Scientist: The target is a sensory transduction regulator from Flavobacteriales.

Target sequence: MRNQIFRTVKEWLLDYEFNITLEDEAQRILIIEKESNGIKNMILIISDSILIMEQFLFEIKNPSEKIFLRLLQKNRDIVHGAFALDGTGRRVIFRDTLPTDNMAQNEVMASINSLGILVGEFTTEMLEMSK

Starting nanobody, numbered sequentially along the chain: EVQLVESGGGLVQAGGSLRLSCAASGFTISNFDMDWYRQAPGKQRVVVASISVGGSTGYSNSVKGRFTISRDNAKNTVYLQMNSLKPEDTAVYYCAATLFAIDKPILTYWGQGTQVTVSS

Here is the predicted structure of the unmutated complex.
């Protein structure tokens, strides 16, 4: 069951022609890319109960309340997933999770596609926040 | 096969310089925090230099101002420029790559190390 979920997600990613840049079945981690879709070093962690998807987006050079407010406001526009900060308060990541129970291919791809849309629409603002 | 391979170590006179390289294969370092550790004989392995995914650097007090860490993601390689070397810098130097997700280290890869010996 555990390895079946991992292998199923891997096969779905390959079906959509993602490049797997790291595969660690023992730790149940995949790292994928498809730069034409805005996916660069997305990390997938596949547990028995939850699939976690995270992608580092940018690092905030000069943290401020204005930047954090804007990120939180933009989260309302994201259909699947959200911006999150790491423990340093400087790394902005895209994060989404799905329960693995009855998880379907289209749900995983919808989450990944949501990041692709976000990157396409928000690149200029992310560049400004990373300066 | 995941590997980190250090090179550039050797014997050097005090006051000299060395440049260590750490080449990664089997994965891309782009999403990894990269660190240089060292282990002197009979001592614990300790971090001496760090460089984040975003390029932010940190150094231990014993090497700050003398060592410089850098990364070249296109070449999948991390460097440690070591200047003004002292006998106390004698150690095996290790490269480490750490993947952080869910606010914790979820994967760490280690190189096999390269010896640096600084003679007085």
């Amino acid at each position: 069951m555990r390895n079946q979920i991992f292998r199923t997600v891997k096969e779905w990613l390959l079906d959509y022609e993602f490049n797997i840049t790291l595969e660690d079945e023992a730790q149940r981690i995949l790292i994928i890319e498809k730069e034409s879709n805005g996916i660069k070093n997305m990390i997938l962690i596949i547990s028995d109960s939850i699939l976690i998807m995270e992608q580092f987006l940018f690092e905030i050079k000069n943290p401020s309340e204005k930047i954090f407010l804007r990120l939180l406001q933009k989260n309302r526009d994201i259909v699947h997933g959200a911006f999150a900060l790491d423990g340093t308060g400087r790394r902005v990541i895209f994060r989404d999770t799905l329960p693995t129970d009855n998880m379907a291919q289209n749900e995983v791809m919808a989450s990944i596609n949501s990041l692709g849309i976000l990157v396409g629409e928000f690149t200029t603002e992310m560049l400004e926040m990373s300066k | 096969e995941v590997q980190l391979v250090e090179s550039g170590g050797g014997l050097v006179q005090a006051g000299g310089s060395l440049r260590l390289s750490c080449a990664a294969s089997g994965f891309t370092i782009s999403n990894f925090d990269m660190d240089w550790y060292r282990q002197a004989p009979g001592k614990q392995r300790v971090v001496v230099a760090s460089i984040s995914v975003g390029g932010s650097t940190g150094y231990s007090n014993s090497v700050k101002g003398r060592f410089t860490i850098s990364r070249d993601n296109a070449k999948n390689t991390v460097y440690l420029q070591m200047n003004s070397l002292k006998p106390e810098d004698t150690a095996v130097y290790y490269c480490a790559a750490t993947l952080f997700a869910i606010d914790k280290p979820i994967l760490t890869y280690w190189g096999q190390g390269t010896q640096v010996t600084v003679s007085s």

All structures and changes in binding here are predictions, not measurements.

What happens with the first candidate, G54->H in CDR2?

Colleague: Predicted affinity is about the same, so the starting design remains the incumbent. Glycine only grazes the target's F56 and E59, whereas histidine rests against target F56 and R91 and hydrogen-bonds to the arginine. Binder N31 and Y109 also gain hydrogen bonds. However, D33 loses its salt bridge to target R91, S52 its hydrogen bond to target E59, and V53 its packing on target F56. The changes may simply cancel.

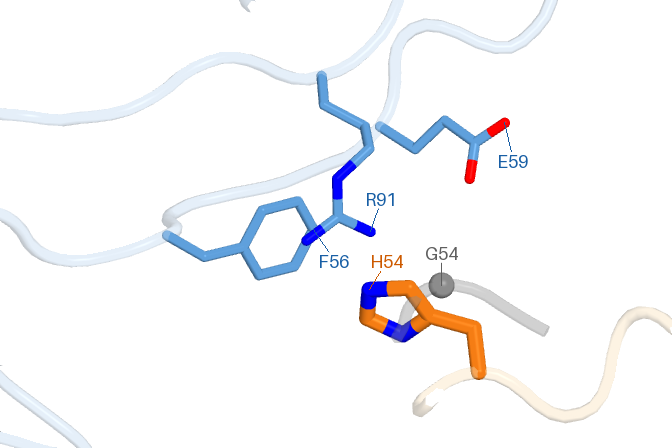
G54->H beside target F56, E59 and R91, with the old side chain gray, the new one orange and target residues blue. Dashes in these pictures mark polar contacts in a single prediction; only those that persist from model to model count as bonds in the text.

Scientist: What about F32->P in CDR1?

Colleague: It is strongly disfavored by the calculation. Phenylalanine makes only slight contact with target L22 and I31, and the proline variant has no reliable bound structure to compare. Proline restricts the backbone and removes the aromatic ring, either of which might disturb the loop's shape.

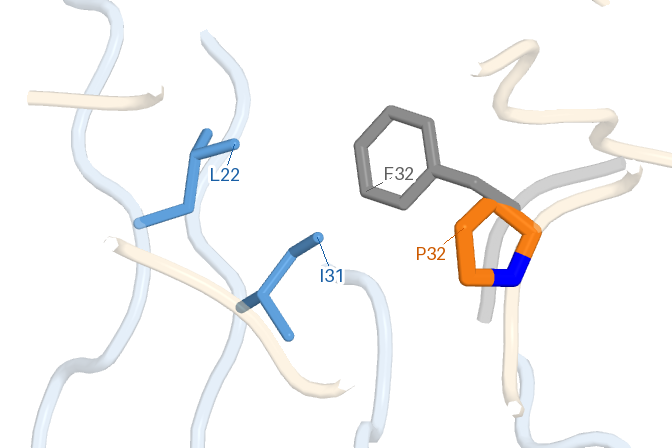
F32->P with target L22 and I31.

Scientist: And next door, N31->W?

Colleague: That is expected to reduce affinity. The binder's asparagine lies against target N41 and hydrogen-bonds to its backbone. With tryptophan, the binder's placement is uncertain, so I can only infer that the large ring is hard to accommodate there.

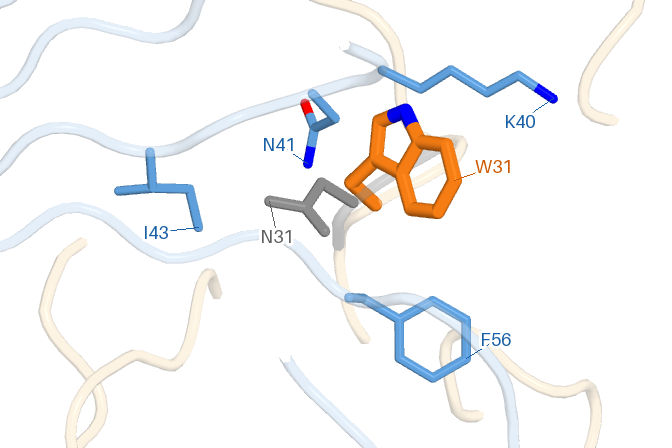
N31->W among target K40, N41, I43 and F56.

Scientist: How does A101->Y in CDR3 fare?

Colleague: It brings a large predicted loss. Alanine lightly touches I43, I45 and E54 on the target's strands. No dependable binding arrangement emerges for tyrosine. A plausible reading is that the loop lies close to the sheet here, leaving room for a methyl group but not an aromatic ring.

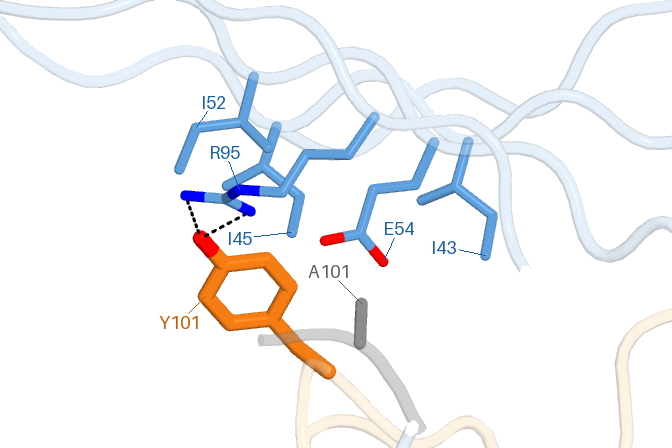
A101->Y with target I43, I45, I52, E54 and R95.

Scientist: Suppose F32->L in CDR1 comes with F100->N in CDR3?

Colleague: The pair is predicted to destabilize the complex. Leucine gives up F32's light contacts with target L22 and I31. F100 brushes target I43 and R91, while asparagine brushes only I43. Binder I102 gains packing, but D33, S52 and V53 lose their respective interactions with target R91, E59 and F56. The rings may help position the loops, though neither mutation can be blamed alone.

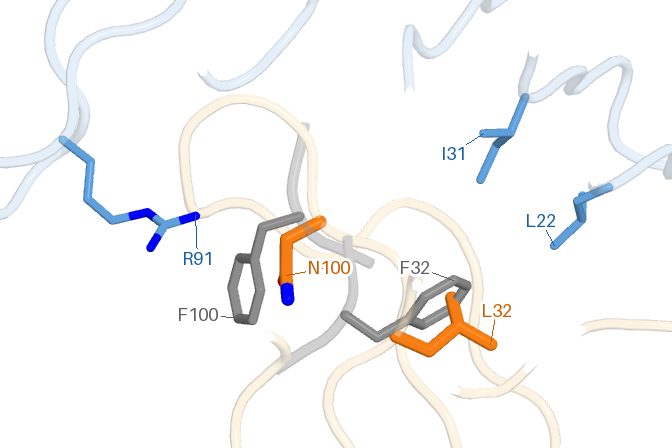
F100->N and F32->L with target L22, I31 and R91.

Scientist: What does Y109->L in CDR3 do?

Colleague: The calculation disfavors it. Tyrosine sits against target L22, which the leucine hardly reaches. Binder T28 gains a hydrogen bond to target N41, while S52 loses its bond to target E59. Being hydrophobic seems insufficient here, and the ring's reach and broad face probably matter.

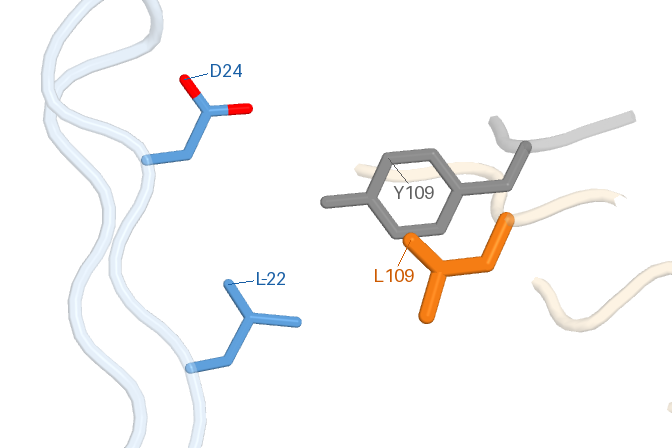
Y109->L beside target L22 and D24.

Scientist: And L99->F in the same loop?

Colleague: It is expected to reduce affinity sharply. Leucine nestles against target I31 and I43, a good chemical match of aliphatic side chains. The phenylalanine variant cannot be placed with confidence. Its larger, rigid ring may not fit the space that leucine fills.

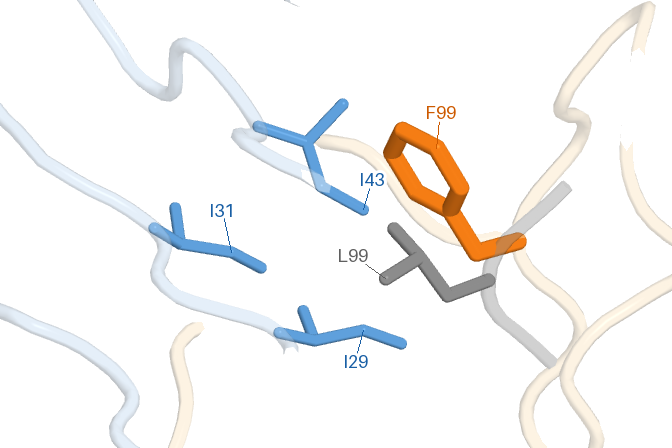
L99->F with target I29, I31 and I43.

Scientist: What comes of combining N31->L and F32->E in CDR1?

Colleague: A large predicted loss, with no trustworthy bound structure. Leucine cannot make the asparagine's side-chain hydrogen bond to the backbone of target N41, and glutamate would put a charge near the target's hydrophobic L22 and I31, where phenylalanine sits. Either change could contribute, and this candidate doesn't separate them.

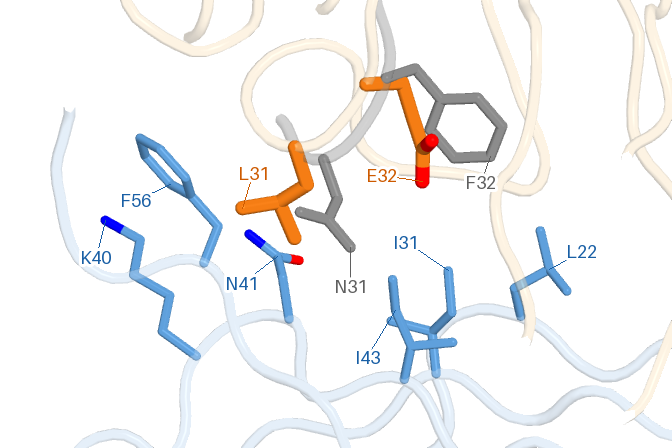
N31->L and F32->E laid onto the earlier design's pose, with target L22, I31, K40, N41, I43 and F56.

Scientist: How about T28->P in CDR1 with V53->I in CDR2?

Colleague: That candidate is favored by the calculation and becomes the incumbent, so both mutations carry forward. Threonine only skims target N41, whereas proline presses its ring against target T21. Isoleucine keeps valine's contact with target F56 and, with one more carbon, also reaches target R91. Both add packing, which may explain the gain, but the credit can't be divided.

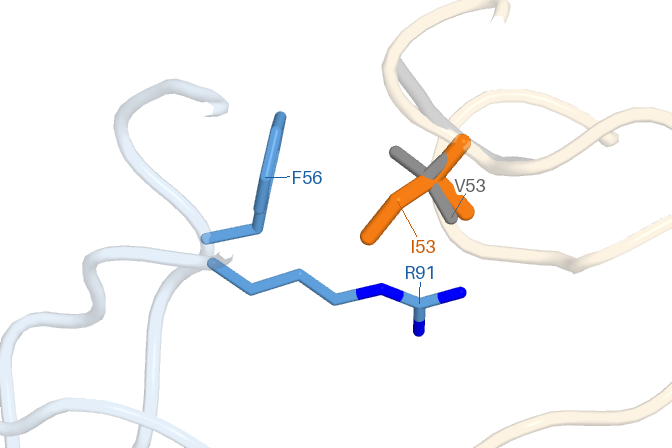
V53->I beside target F56 and R91.

Scientist: On that background, what does S52->T in CDR2 do?

Colleague: The calculation is essentially indifferent, so serine stays. In the incumbent it has only marginal contact with target E59 and R91, while threonine hydrogen-bonds to E59. Binder N31 also trades its bond to the backbone of target N41 for one to the side chain. The new bond to glutamate may do little more than replace bonds to water.

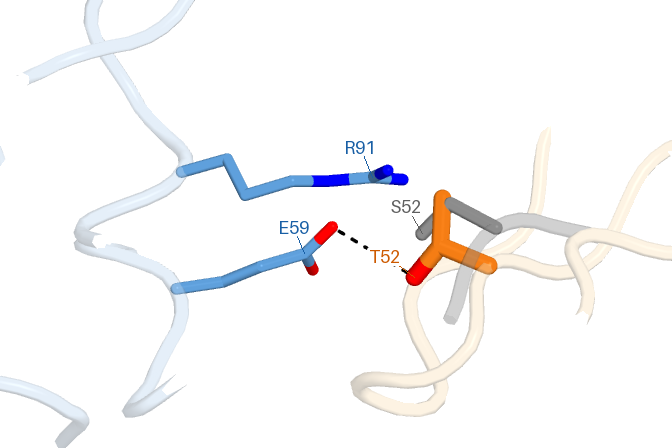
S52->T with target E59 and R91.

Scientist: And G54->V, further along that loop?

Colleague: It is predicted to stabilize the complex and joins the incumbent. Glycine scarcely meets target E59, but valine packs against both that residue and target F56. A compact nonpolar group apparently fills available space without costing its neighbors their contacts, as histidine does in the starting design.

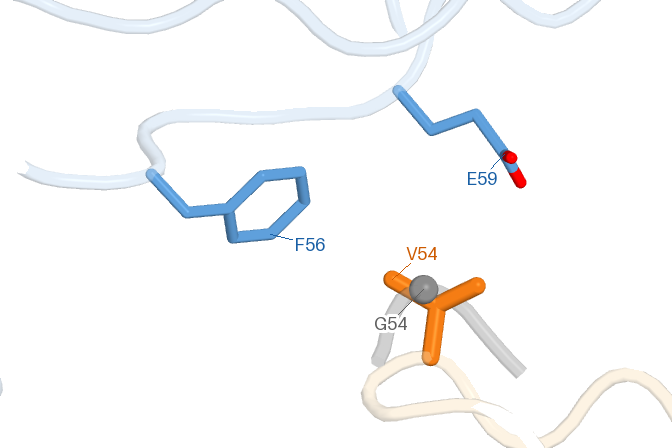
G54->V beside target F56 and E59.

Scientist: What about the adjacent I53->L?

Colleague: Expected affinity is about unchanged, and isoleucine is kept. Both isomers lie against target F56 and R91. This suggests that the position accepts a nonpolar side chain of that size with either branching pattern.

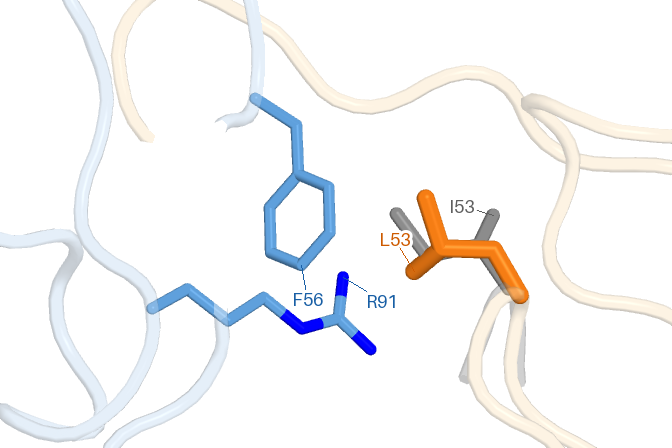
I53->L with target F56 and R91.

Scientist: How does F27->I in CDR1 do alongside V54->W in CDR2?

Colleague: Together they are predicted to destabilize the complex greatly. In the incumbent, F27 leans on target L22, and V54 on target F56 and E59. The variant settles into no convincing bound arrangement. Tryptophan may crowd the CDR2 site, or isoleucine may be a poor substitute for the ring, but neither effect is isolated.

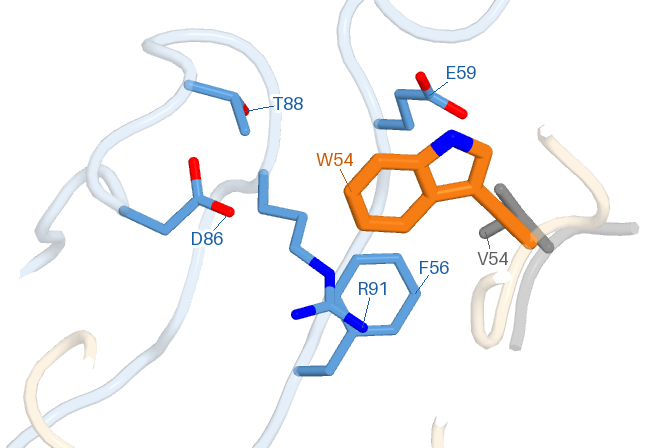
V54->W among target F56, E59, D86, T88 and R91.

Scientist: What is the result for N31->A in CDR1?

Colleague: A large predicted gain, making this the new incumbent. Alanine gives up the hydrogen bond to the backbone of target N41 but still packs against that residue. Binder P28 now reaches target I31, while binder F32 and L107 lose their packing on target L22. Those contacts alone don't explain so large an effect. Perhaps a small side chain lets the loop seat better, which would fit the losses with tryptophan and with the leucine-containing pair.

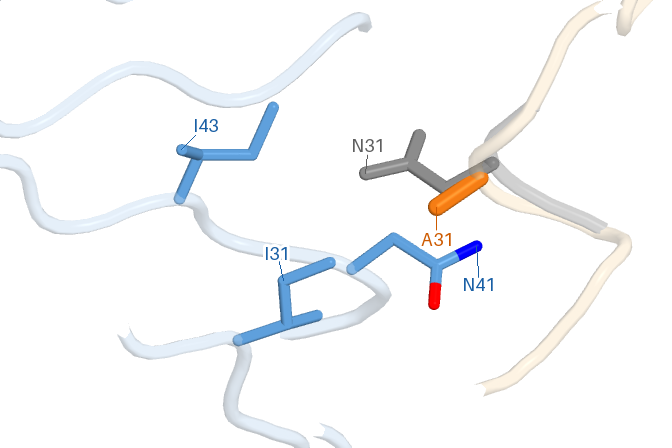
N31->A with target I31, N41 and I43.

Scientist: And F27->Y in CDR1 together with Y109->Q in CDR3?

Colleague: The calculation strongly disfavors that combination. Tyrosine at 27 keeps the contact with target L22, but glutamine loses both Y109's packing on that leucine and its hydrogen bond to target D24. Binder L107 also comes away from target Q27 and I29, and P28 from target I31, although F32 regains target L22. Losing Y109 is a likely cause, but the added hydroxyl at 27 could also be costly.

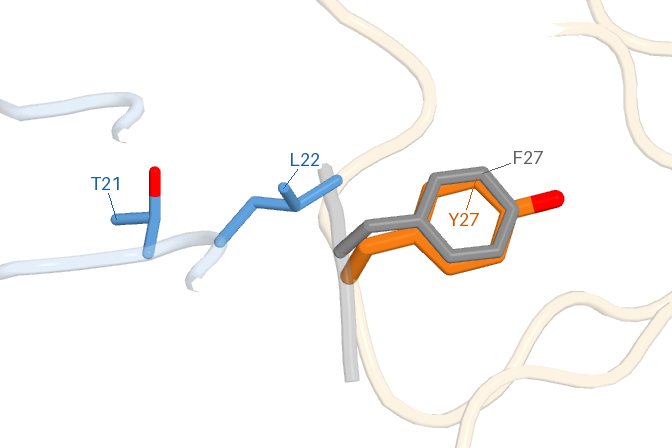
F27->Y beside target T21 and L22.

Scientist: What about P28->Q in CDR1 with Y109->N in CDR3?

Colleague: They are expected to reduce affinity, so the incumbent stands. Glutamine keeps proline's contact with target T21 but not with target I31. Asparagine makes no lasting contact where tyrosine engages target L22 and D24, and binder L107 shifts from target Q27 and I29 to L22. L107 loses the same partners in both candidates with an amide at 109, hinting that tyrosine helps hold this stretch in place, though each carries a second mutation.

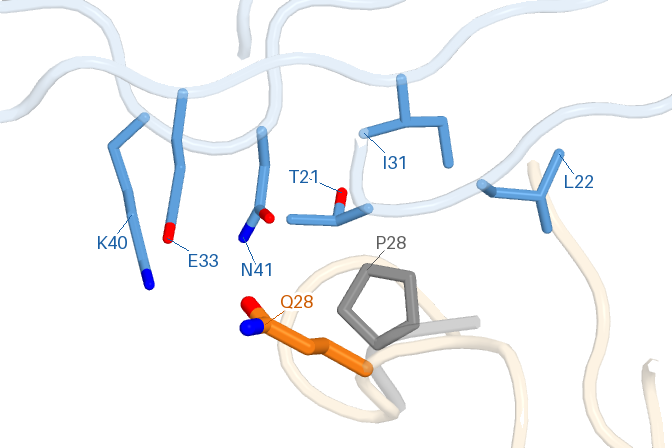
P28->Q with target T21, L22, I31, E33, K40 and N41.

Scientist: Which design comes out best overall?

Colleague: The one carrying T28->P, N31->A, V53->I and G54->V. It is expected to enhance affinity greatly over the start, and its interface is modelled with confidence.

Final sequence: EVQLVESGGGLVQAGGSLRLSCAASGFPISAFDMDWYRQAPGKQRVVVASISIVGSTGYSNSVKGRFTISRDNAKNTVYLQMNSLKPEDTAVYYCAATLFAIDKPILTYWGQGTQVTVSS

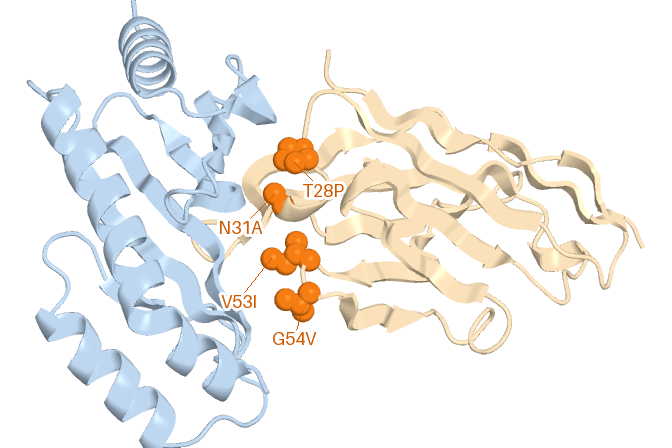
The final complex, with the target pale blue, the binder pale orange and side chains that differ from the start as orange spheres.

Scientist: So what does this target want from a binder?

Colleague: The predictions favor closely fitted nonpolar side chains over the target's isoleucine-rich strands. In CDR3, L99, A101, I102, I106 and L107 together cover target I29, I31, I43, I45 and I52. Tyrosine suits position 109, offering a ring to target L22 and a hydrogen bond to target D24.

In CDR1, they favor keeping phenylalanine at 27 and 32, against target L22 and I31 respectively, with proline at 28 and a small alanine at 31. In CDR2, isoleucine or leucine at 53 and valine at 54 suit the patch around target F56.

Polar contacts complete the modelled interface. Binder D33 forms a salt bridge with target R91, and hydrogen bonds join S30 to target N41, the I102 backbone to target E54, and D103 to the backbone of target G87.

The predictions argue against large aromatics at binder positions 31, 99 and 101, proline at 32, and replacing Y109. Tryptophan at 54 and leucine or glutamate at 32 are suspect too, though they appear only in pairs. An extra hydrogen bond does not ensure a predicted gain here, and the favored mutations all place small or medium nonpolar side chains against the target.